# Fitting a Helical Minibinder to a YceI-like Protein

The surface covered by this binder was a patch of loops and neighbouring strands on a lipid/polyisoprenoid-binding YceI-like domain-containing protein from Streptomyces. An 82-residue minibinder lay across it.

The target sequence was: MTVDGTWAITYQGPTGDKQADLVLSTDGTTMTGTFDGTPIDDGEIHGTEFSYTAKLTSPAKIKVKTTGTVDGDTMSGKVKAAFMTFKFSGKRKAE

The starting binder was: SVREFVEFVREAAKEITAKPEVSEEAKDDIRFLFRVFMELIRNFPDKRRVARERAKNFREAIREYGTERQLRRFEELVREVN

Modelled complex:
Amino acid sequence: MTVDGTWAITYQGPTGDKQADLVLSTDGTTMTGTFDGTPIDDGEIHGTEFSYTAKLTSPAKIKVKTTGTVDGDTMSGKVKAAFMTFKFSGKRKAE
Amino acid sequence: SVREFVEFVREAAKEITAKPEVSEEAKDDIRFLFRVFMELIRNFPDKRRVARERAKNFREAIREYGTERQLRRFEELVREVN
Repeated sequence: MTVDGTWAITYQGPTGDKQADLVLSTDGTTMTGTFDGTPIDDGEIHGTEFSYTAKLTSPAKIKVKTTGTVDGDTMSGKVKAAFMTFKFSGKRKAE
Repeated sequence: SVREFVEFVREAAKEITAKPEVSEEAKDDIRFLFRVFMELIRNFPDKRRVARERAKNFREAIREYGTERQLRRFEELVREVN
């Protein structure tokens, strides 16, 4: 199952749960897209496992490293930044 | 006290982010961690719990980028919060 599409992400933020849209496209093992409208970097997908770097601006500028696993219309994984690790989950949004 | 811990963390973050040998990405990490800490302290009534939860993250930041003296002071202040 391809990861291409739009995903509704829920993640454990440092001050509480947050939501975001993740838009993904793949070309071989390269993954591109946007997290809350900001382009992701270094996106890779190998089988059901993927990773990317996102740039956030609130409460301050930060690069976060995301790793996860896709399973059909759901995904889950971890977001790491600034000595912190948070879990996330996602559901594919209907078109 | 929580107030003393907050002031220590503020000063430590300021000192670390002023170091030219610390990468800009590491400085961004430290600034973000401090901003998260301040947001939690401002928005939660149990500031002791917030301070304890963030102590793990600041300890690692100080261990990696701070001084031995800063780490010892950090541990003293964390004990006072607990």

The binder's second helix ran past the target's Pro14 and Thr15, its stretch from Pro59 to Ile62, and its Ala82 and Met84. The third helix met the target's Phe83 and Met84. From here on, residues belong to the binder unless assigned to the target.

Every structure was computed, and every effect came from comparing predicted interfaces, with nothing measured. Each step made one or more swaps in the best design so far, which we'll call the baseline.

## Lys47 to Pro

The first variant assessed was Lys47 to Pro, and its predicted binding was stronger than the baseline's. Neither residue, in the third helix, kept up any contact with the target, so the effect was probably indirect, perhaps through proline stiffening the backbone. Ile30, Phe32 and Val36 newly reached the target's Phe83, Ala82 and Met84 respectively, while Leu40 left its Thr15. Pro47 was carried forward.

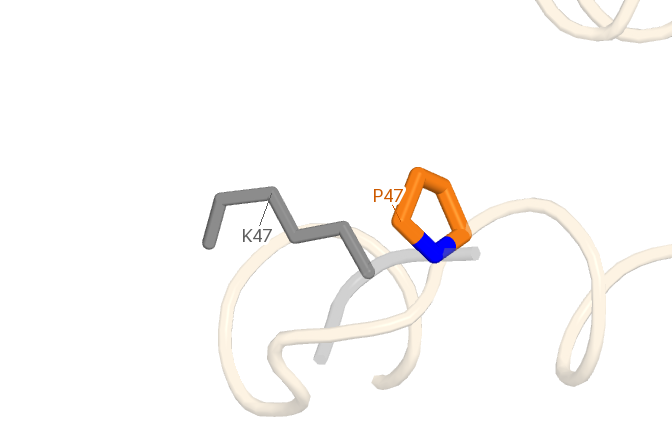
Lys47 to Pro, with the old side chain gray and the new one orange; target residues, blue in close-ups, lay too far away to draw. Each close-up shows one of several predicted models, with close polar atoms joined by dashes; the discussion ignores those that don't recur across predictions.

## Phe32 to Met

Judged against the new baseline, Phe32 to Met conferred diminished predicted binding. From the second helix, the ring had spanned the target's Pro59, Ala60, Ile62, Ala82 and Met84. Methionine kept only Ile62 and Ala82, and the binder shifted, with Arg35 leaving the target's Pro59 to hydrogen-bond with the backbone of its Lys61. A flexible chain apparently could not replace a broad ring.

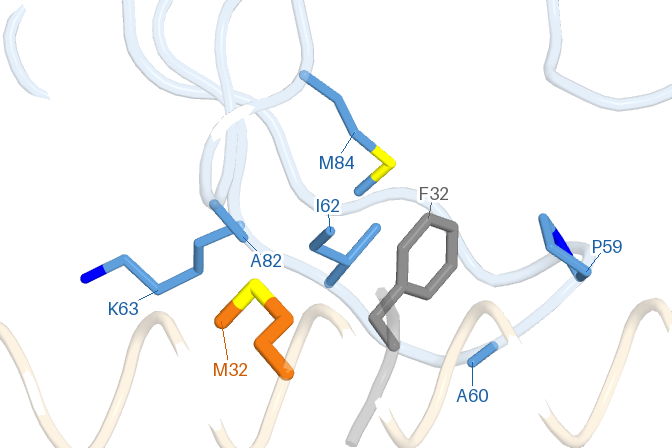
Phe32 to Met, beside the target's Pro59, Ala60, Ile62, Ala82 and Met84.

## Val36 to Pro

With Val36 to Pro, the modelled hold on the target was far looser than the baseline's. Valine had touched the target's Pro14 and Met84, whereas proline reached only Pro14. Phe32 also lost the target's Ala60, and Arg35 its Pro59. Proline lacks the backbone hydrogen that helices bond through, so it probably distorted the second helix.

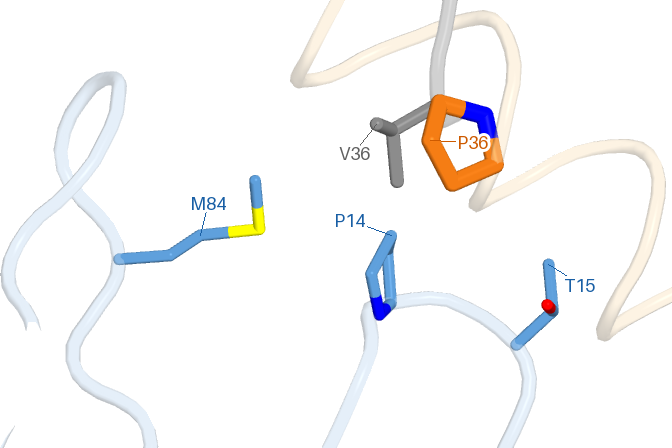
Val36 to Pro, near the target's Pro14, Thr15 and Met84.

## Phe32 to Leu and Asn57 to Val

This step assessed Phe32 to Leu together with Asn57 to Val, and predicted binding was far weaker than the baseline's. Asn57, in the third helix, had hydrogen-bonded to the backbone of the target's Phe83, which valine's side chain cannot do, and leucine offered less surface than Phe32. The variant could not be placed reliably, and neither swap could be singled out.

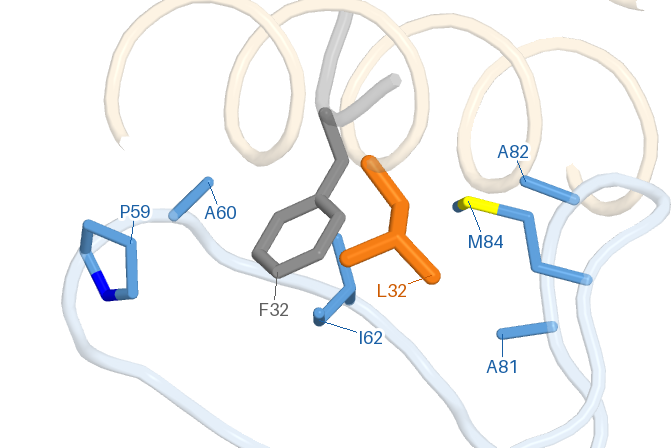
Phe32 to Leu, with the target's Pro59, Ile62, Ala82 and Met84.

## Phe32 to Ser

Relative to the baseline, Phe32 to Ser diminished computed binding. The small, polar serine only grazed the target's Ile62 and Ala82, giving up the ring's contacts with its Pro59, Ala60 and Met84. The binder shifted again, suggesting that phenylalanine helped set its position.

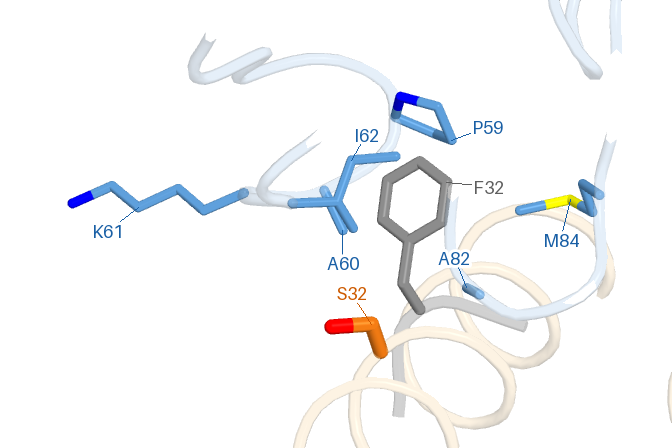
Phe32 to Ser, facing the target's Pro59 to Ile62, Ala82 and Met84.

## Leu40 to Val

The Leu40 to Val variant's predicted hold was looser than the baseline's. Both side chains, late in the second helix, rested against the target's Pro14, and Glu39 even gained its Thr15. The contacts did not explain the loss, though valine's shorter reach or poorer fit to helices may have mattered.

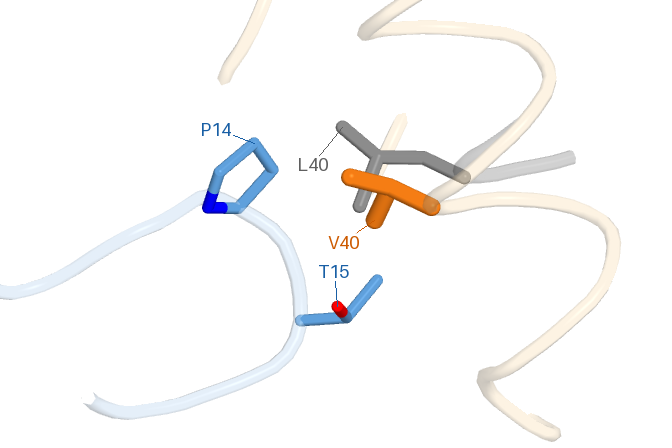
Leu40 to Val, next to the target's Pro14 and Thr15.

## Leu33 to Ile and Phe44 to Tyr

Next came Leu33 to Ile with Phe44 to Tyr, and modelled binding was much weaker than the baseline's. Position 33 traded the target's Met84 for its Ala82, while loop position 44 still only brushed its Thr15. The target's Phe83 lost both Ile30 and the hydrogen bond from Asn57. Isoleucine's branching near the backbone may have upset the packing, but neither swap was tested alone.

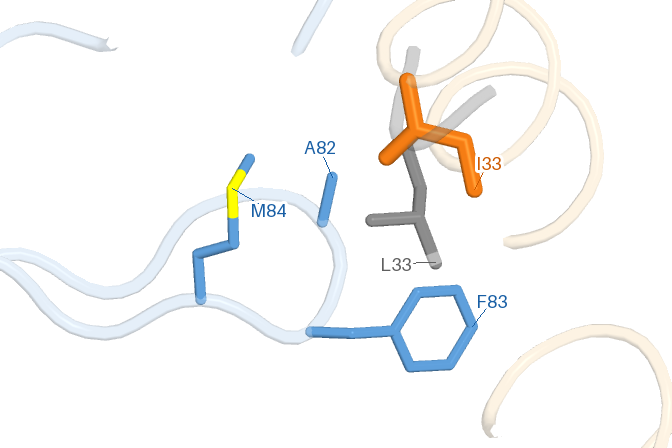
Leu33 to Ile, beside the target's Ala82, Phe83 and Met84.

## Ala61 to Leu

Judged against the baseline, Ala61 to Leu conferred essentially no change in predicted binding. Either side chain leaned from the third helix onto the target's Phe83. Leu33 gained that ring too, and Leu40 reached the target's Thr15, without evident benefit. Extra nonpolar bulk seemed merely tolerated, and alanine stayed.

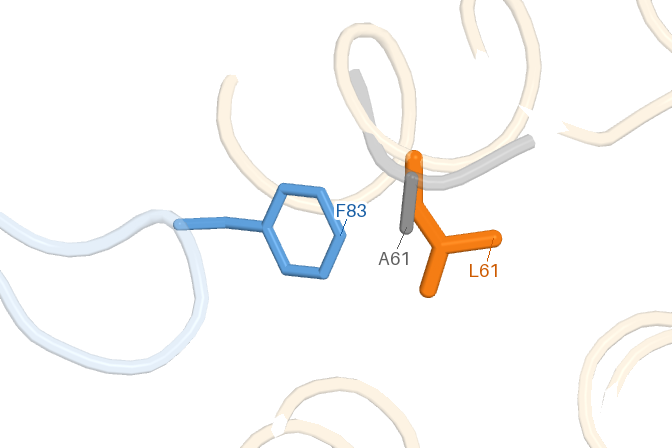
Ala61 to Leu, against the target's Phe83.

## Leu40 to Met and Phe44 to Leu

With Leu40 to Met and Phe44 to Leu, the computed hold was firmer than the baseline's. Met40 kept the contact with the target's Pro14, and Leu44 settled against its Thr15, which phenylalanine had only skimmed. Arg35 gained the target's Ala60, while Phe32 lost its Pro59. The new side chains may have fitted this loop more closely, though the credit could not be divided. Both entered the baseline.

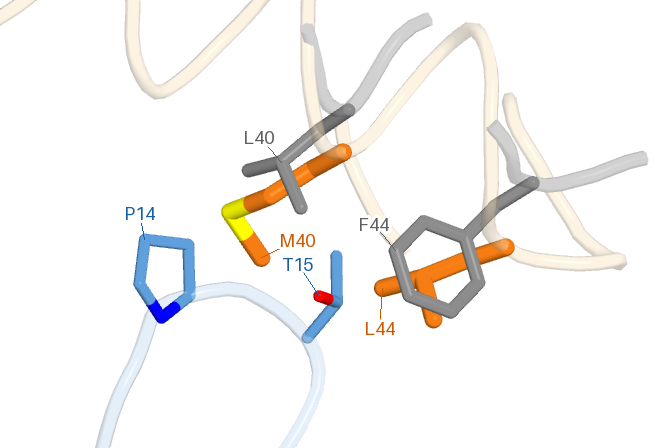
Leu40 to Met and Phe44 to Leu, by the target's Pro14 and Thr15.

## Phe32 to Ile and Tyr65 to His

For the variant combining Phe32 to Ile and Tyr65 to His, expected binding was far weaker than the baseline's. Isoleucine kept the target's Ile62 and Ala82 but lost its Ala60 and Met84. In the third helix, histidine scarcely reached the target's Phe83, where tyrosine had rested. Both swaps reduced nonpolar coverage, so either could have contributed.

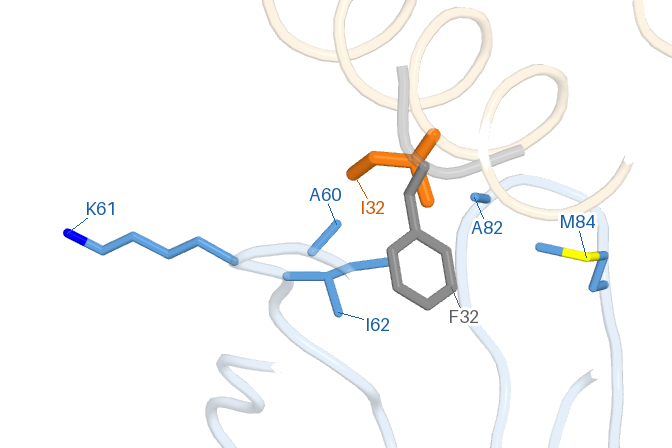
Phe32 to Ile, among the target's Ala60, Ile62, Ala82 and Met84.

## Glu39 to Leu

Compared with the baseline, Glu39 to Leu conferred improved predicted binding. Glutamate, in the second helix, had lain against the target's Pro14; leucine met its Pro59 instead. Phe32 also regained that proline and reached the target's Ala81. An uncharged side chain plausibly suited these nonpolar proline rings better than a carboxylate, which prefers water. Leu39 was carried forward.

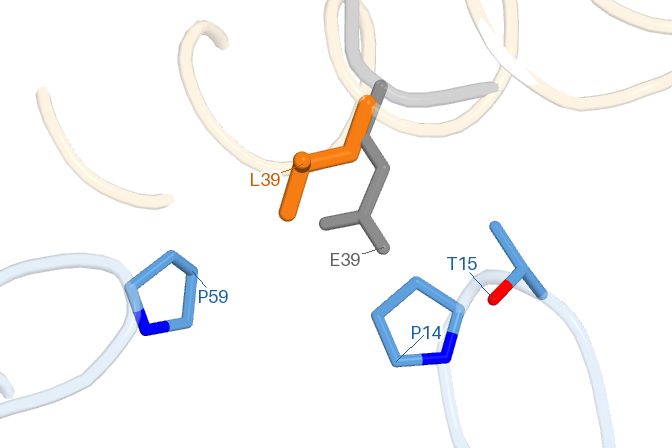
Glu39 to Leu, with the target's Pro14, Thr15 and Pro59.

## Ala61 to His

The Ala61 to His variant's modelled hold was far looser than the updated baseline's. Alanine had sat against the target's Phe83, but with histidine no trustworthy arrangement emerged. A rigid, polar ring may have fitted poorly there, although there were no dependable contacts to check.

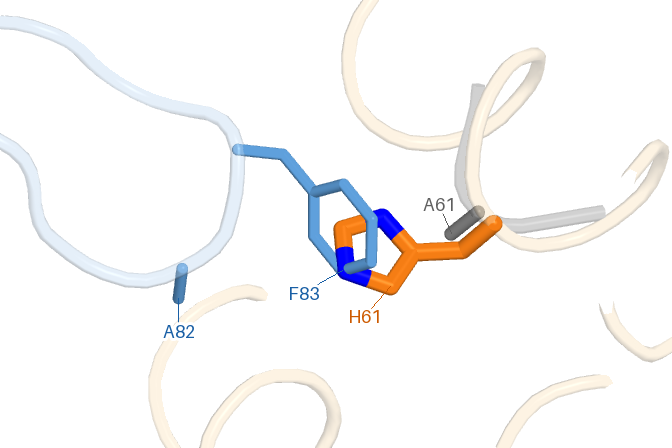
Ala61 to His, laid onto the earlier design's pose beside the target's Ala82 and Phe83.

## Glu25 to Asp

Here the variant was Glu25 to Asp, and its predicted binding was on par with the baseline's. Glutamate, early in the second helix, had just grazed the target's Lys63, and the shorter aspartate made no lasting contact. That marginal pairing of charges apparently contributed little. Glu25 remained.

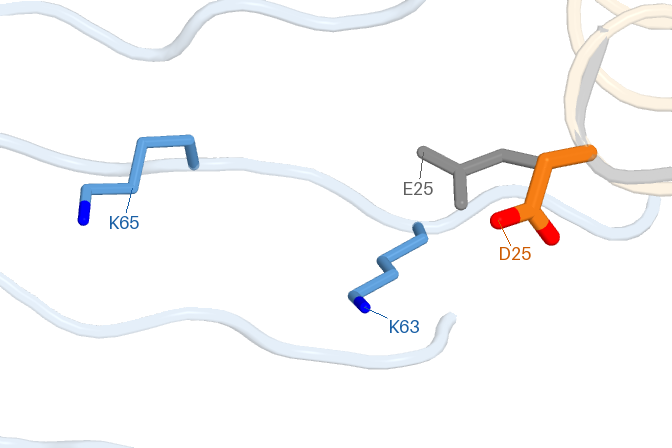
Glu25 to Asp, near the target's Lys63 and Lys65.

## Val36 to Ile

Against the baseline, Val36 to Ile brought no real change in computed binding. Isoleucine preserved valine's contacts with the target's Pro14 and Met84 and added its Pro59. The site seemed to have room for a slightly larger branched side chain without rewarding it, and valine was kept.

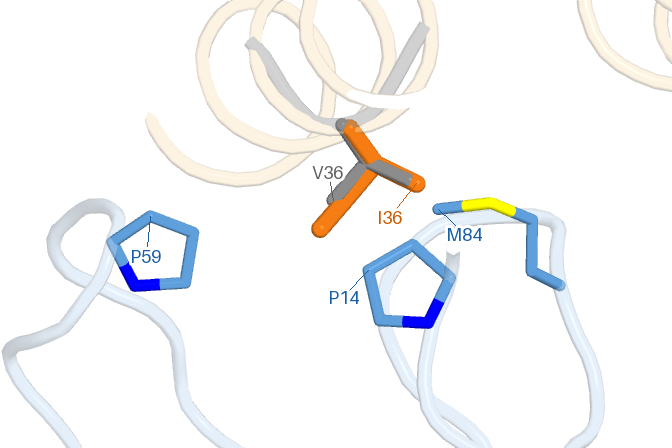
Val36 to Ile, amid the target's Pro14, Pro59 and Met84.

## Ala61 to Glu

With Ala61 to Glu, the predicted hold was looser than the baseline's. Glutamate still touched the target's Phe83, as Leu33 now did, while Phe32 lost the target's Ala81. The likely cost was placing a charge against a nonpolar ring.

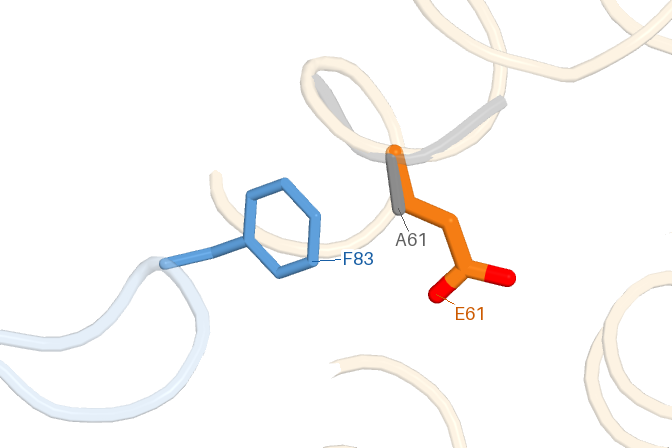
Ala61 to Glu, alongside the target's Phe83.

## Arg35 to Trp

This step examined Arg35 to Trp, whose modelled binding was weaker than the baseline's. Arginine had stretched from the second helix along the target's Pro59 and Ala60, and tryptophan retained only Pro59. Leu39 lost that proline, and Phe32 lost the target's Ala81, suggesting that the bulky ring displaced its neighbours.

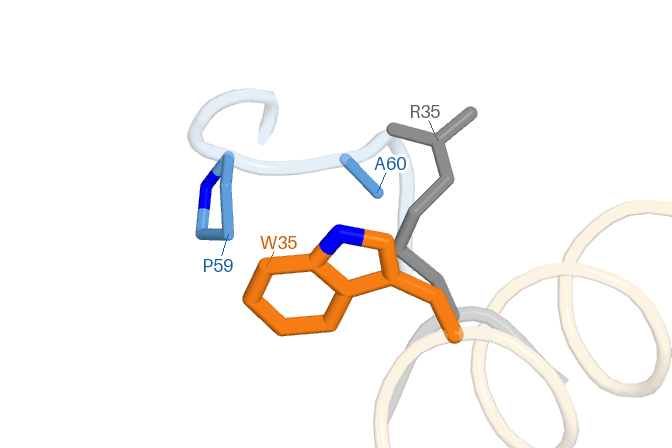
Arg35 to Trp, by the target's Pro59 and Ala60.

## Leu33 to Ala and Ala61 to Leu

Judged against the baseline, Leu33 to Ala with Ala61 to Leu greatly diminished predicted binding. Position 33 left the target's Met84 for its Phe83, which position 61 still touched. Asn57 also lost the target's Met84, Ile30 its Phe83, and Arg35 its Ala60. Leu61 alone had been neutral, which pointed toward the shortened side chain at 33, although that test used an earlier baseline.

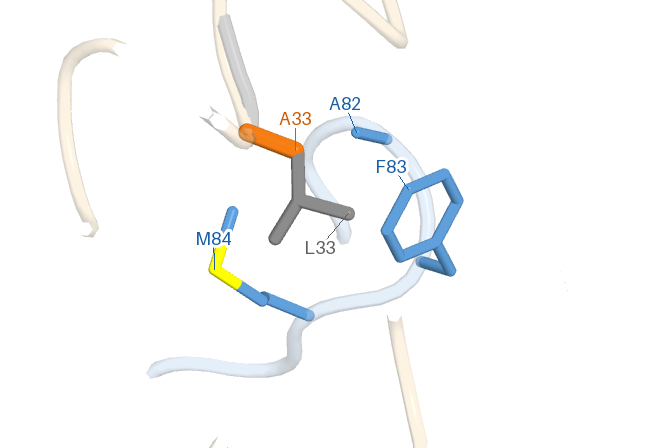
Leu33 to Ala, facing the target's Ala82, Phe83 and Met84.

## Ala61 to Lys

The Ala61 to Lys variant's computed hold was far looser than the baseline's. Its position on the target was too uncertain for contacts to be read. A long, charged side chain presumably ill suited the spot where alanine had met the target's Phe83.

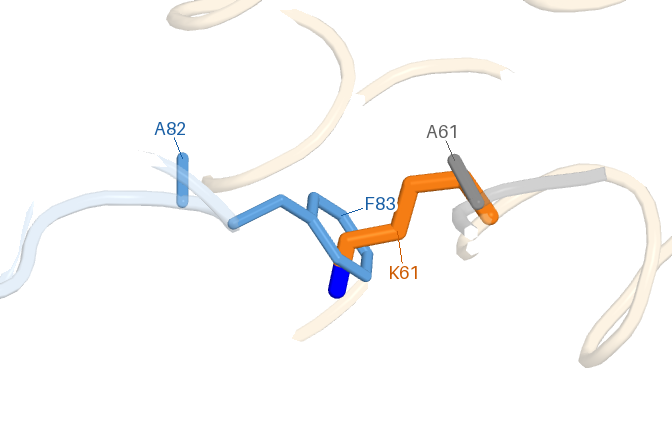
Ala61 to Lys, laid onto the earlier design's pose near the target's Ala82 and Phe83.

## Lys47 to Pro, Leu40 to Met, Phe44 to Leu and Glu39 to Leu

The best design carried these four swaps. It was predicted to bind far better than the start, with a confidently modelled interface.

Its sequence was: SVREFVEFVREAAKEITAKPEVSEEAKDDIRFLFRVFMLMIRNLPDPRRVARERAKNFREAIREYGTERQLRRFEELVREVN

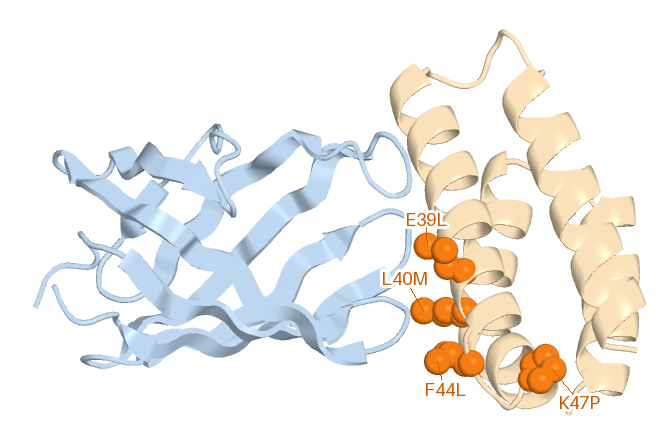
The whole final complex, with the target pale blue, the binder pale orange and the side chains that differ from the start as orange spheres.

So what did this target want? The predictions favored close, nonpolar coverage of its loops. Phe32 lay at the centre, bridging the target's Pro59, Ala60, Ile62, Ala81 and Met84, and every variant lacking it fared worse. Beside it, they favored valine or isoleucine at 36, arginine over tryptophan at 35, and probably leucine at 33, against the target's Met84. Farther along, they preferred Leu39 on the target's Pro59, the pair Met40 and Leu44 on its Pro14 and Thr15, and Pro47 away from the interface.

The target's Phe83 was surrounded by Ile30, Asn57, Glu60, Ala61 and Tyr65, with Asn57 hydrogen-bonding to its backbone. Asn57 and Tyr65 seemed worth keeping, though each was changed only alongside Phe32. Position 61 accepted alanine or, on an earlier baseline, leucine. The predictions argued against histidine or a charge at 61, proline at 36, valine at 40, and giving up the ring at 32.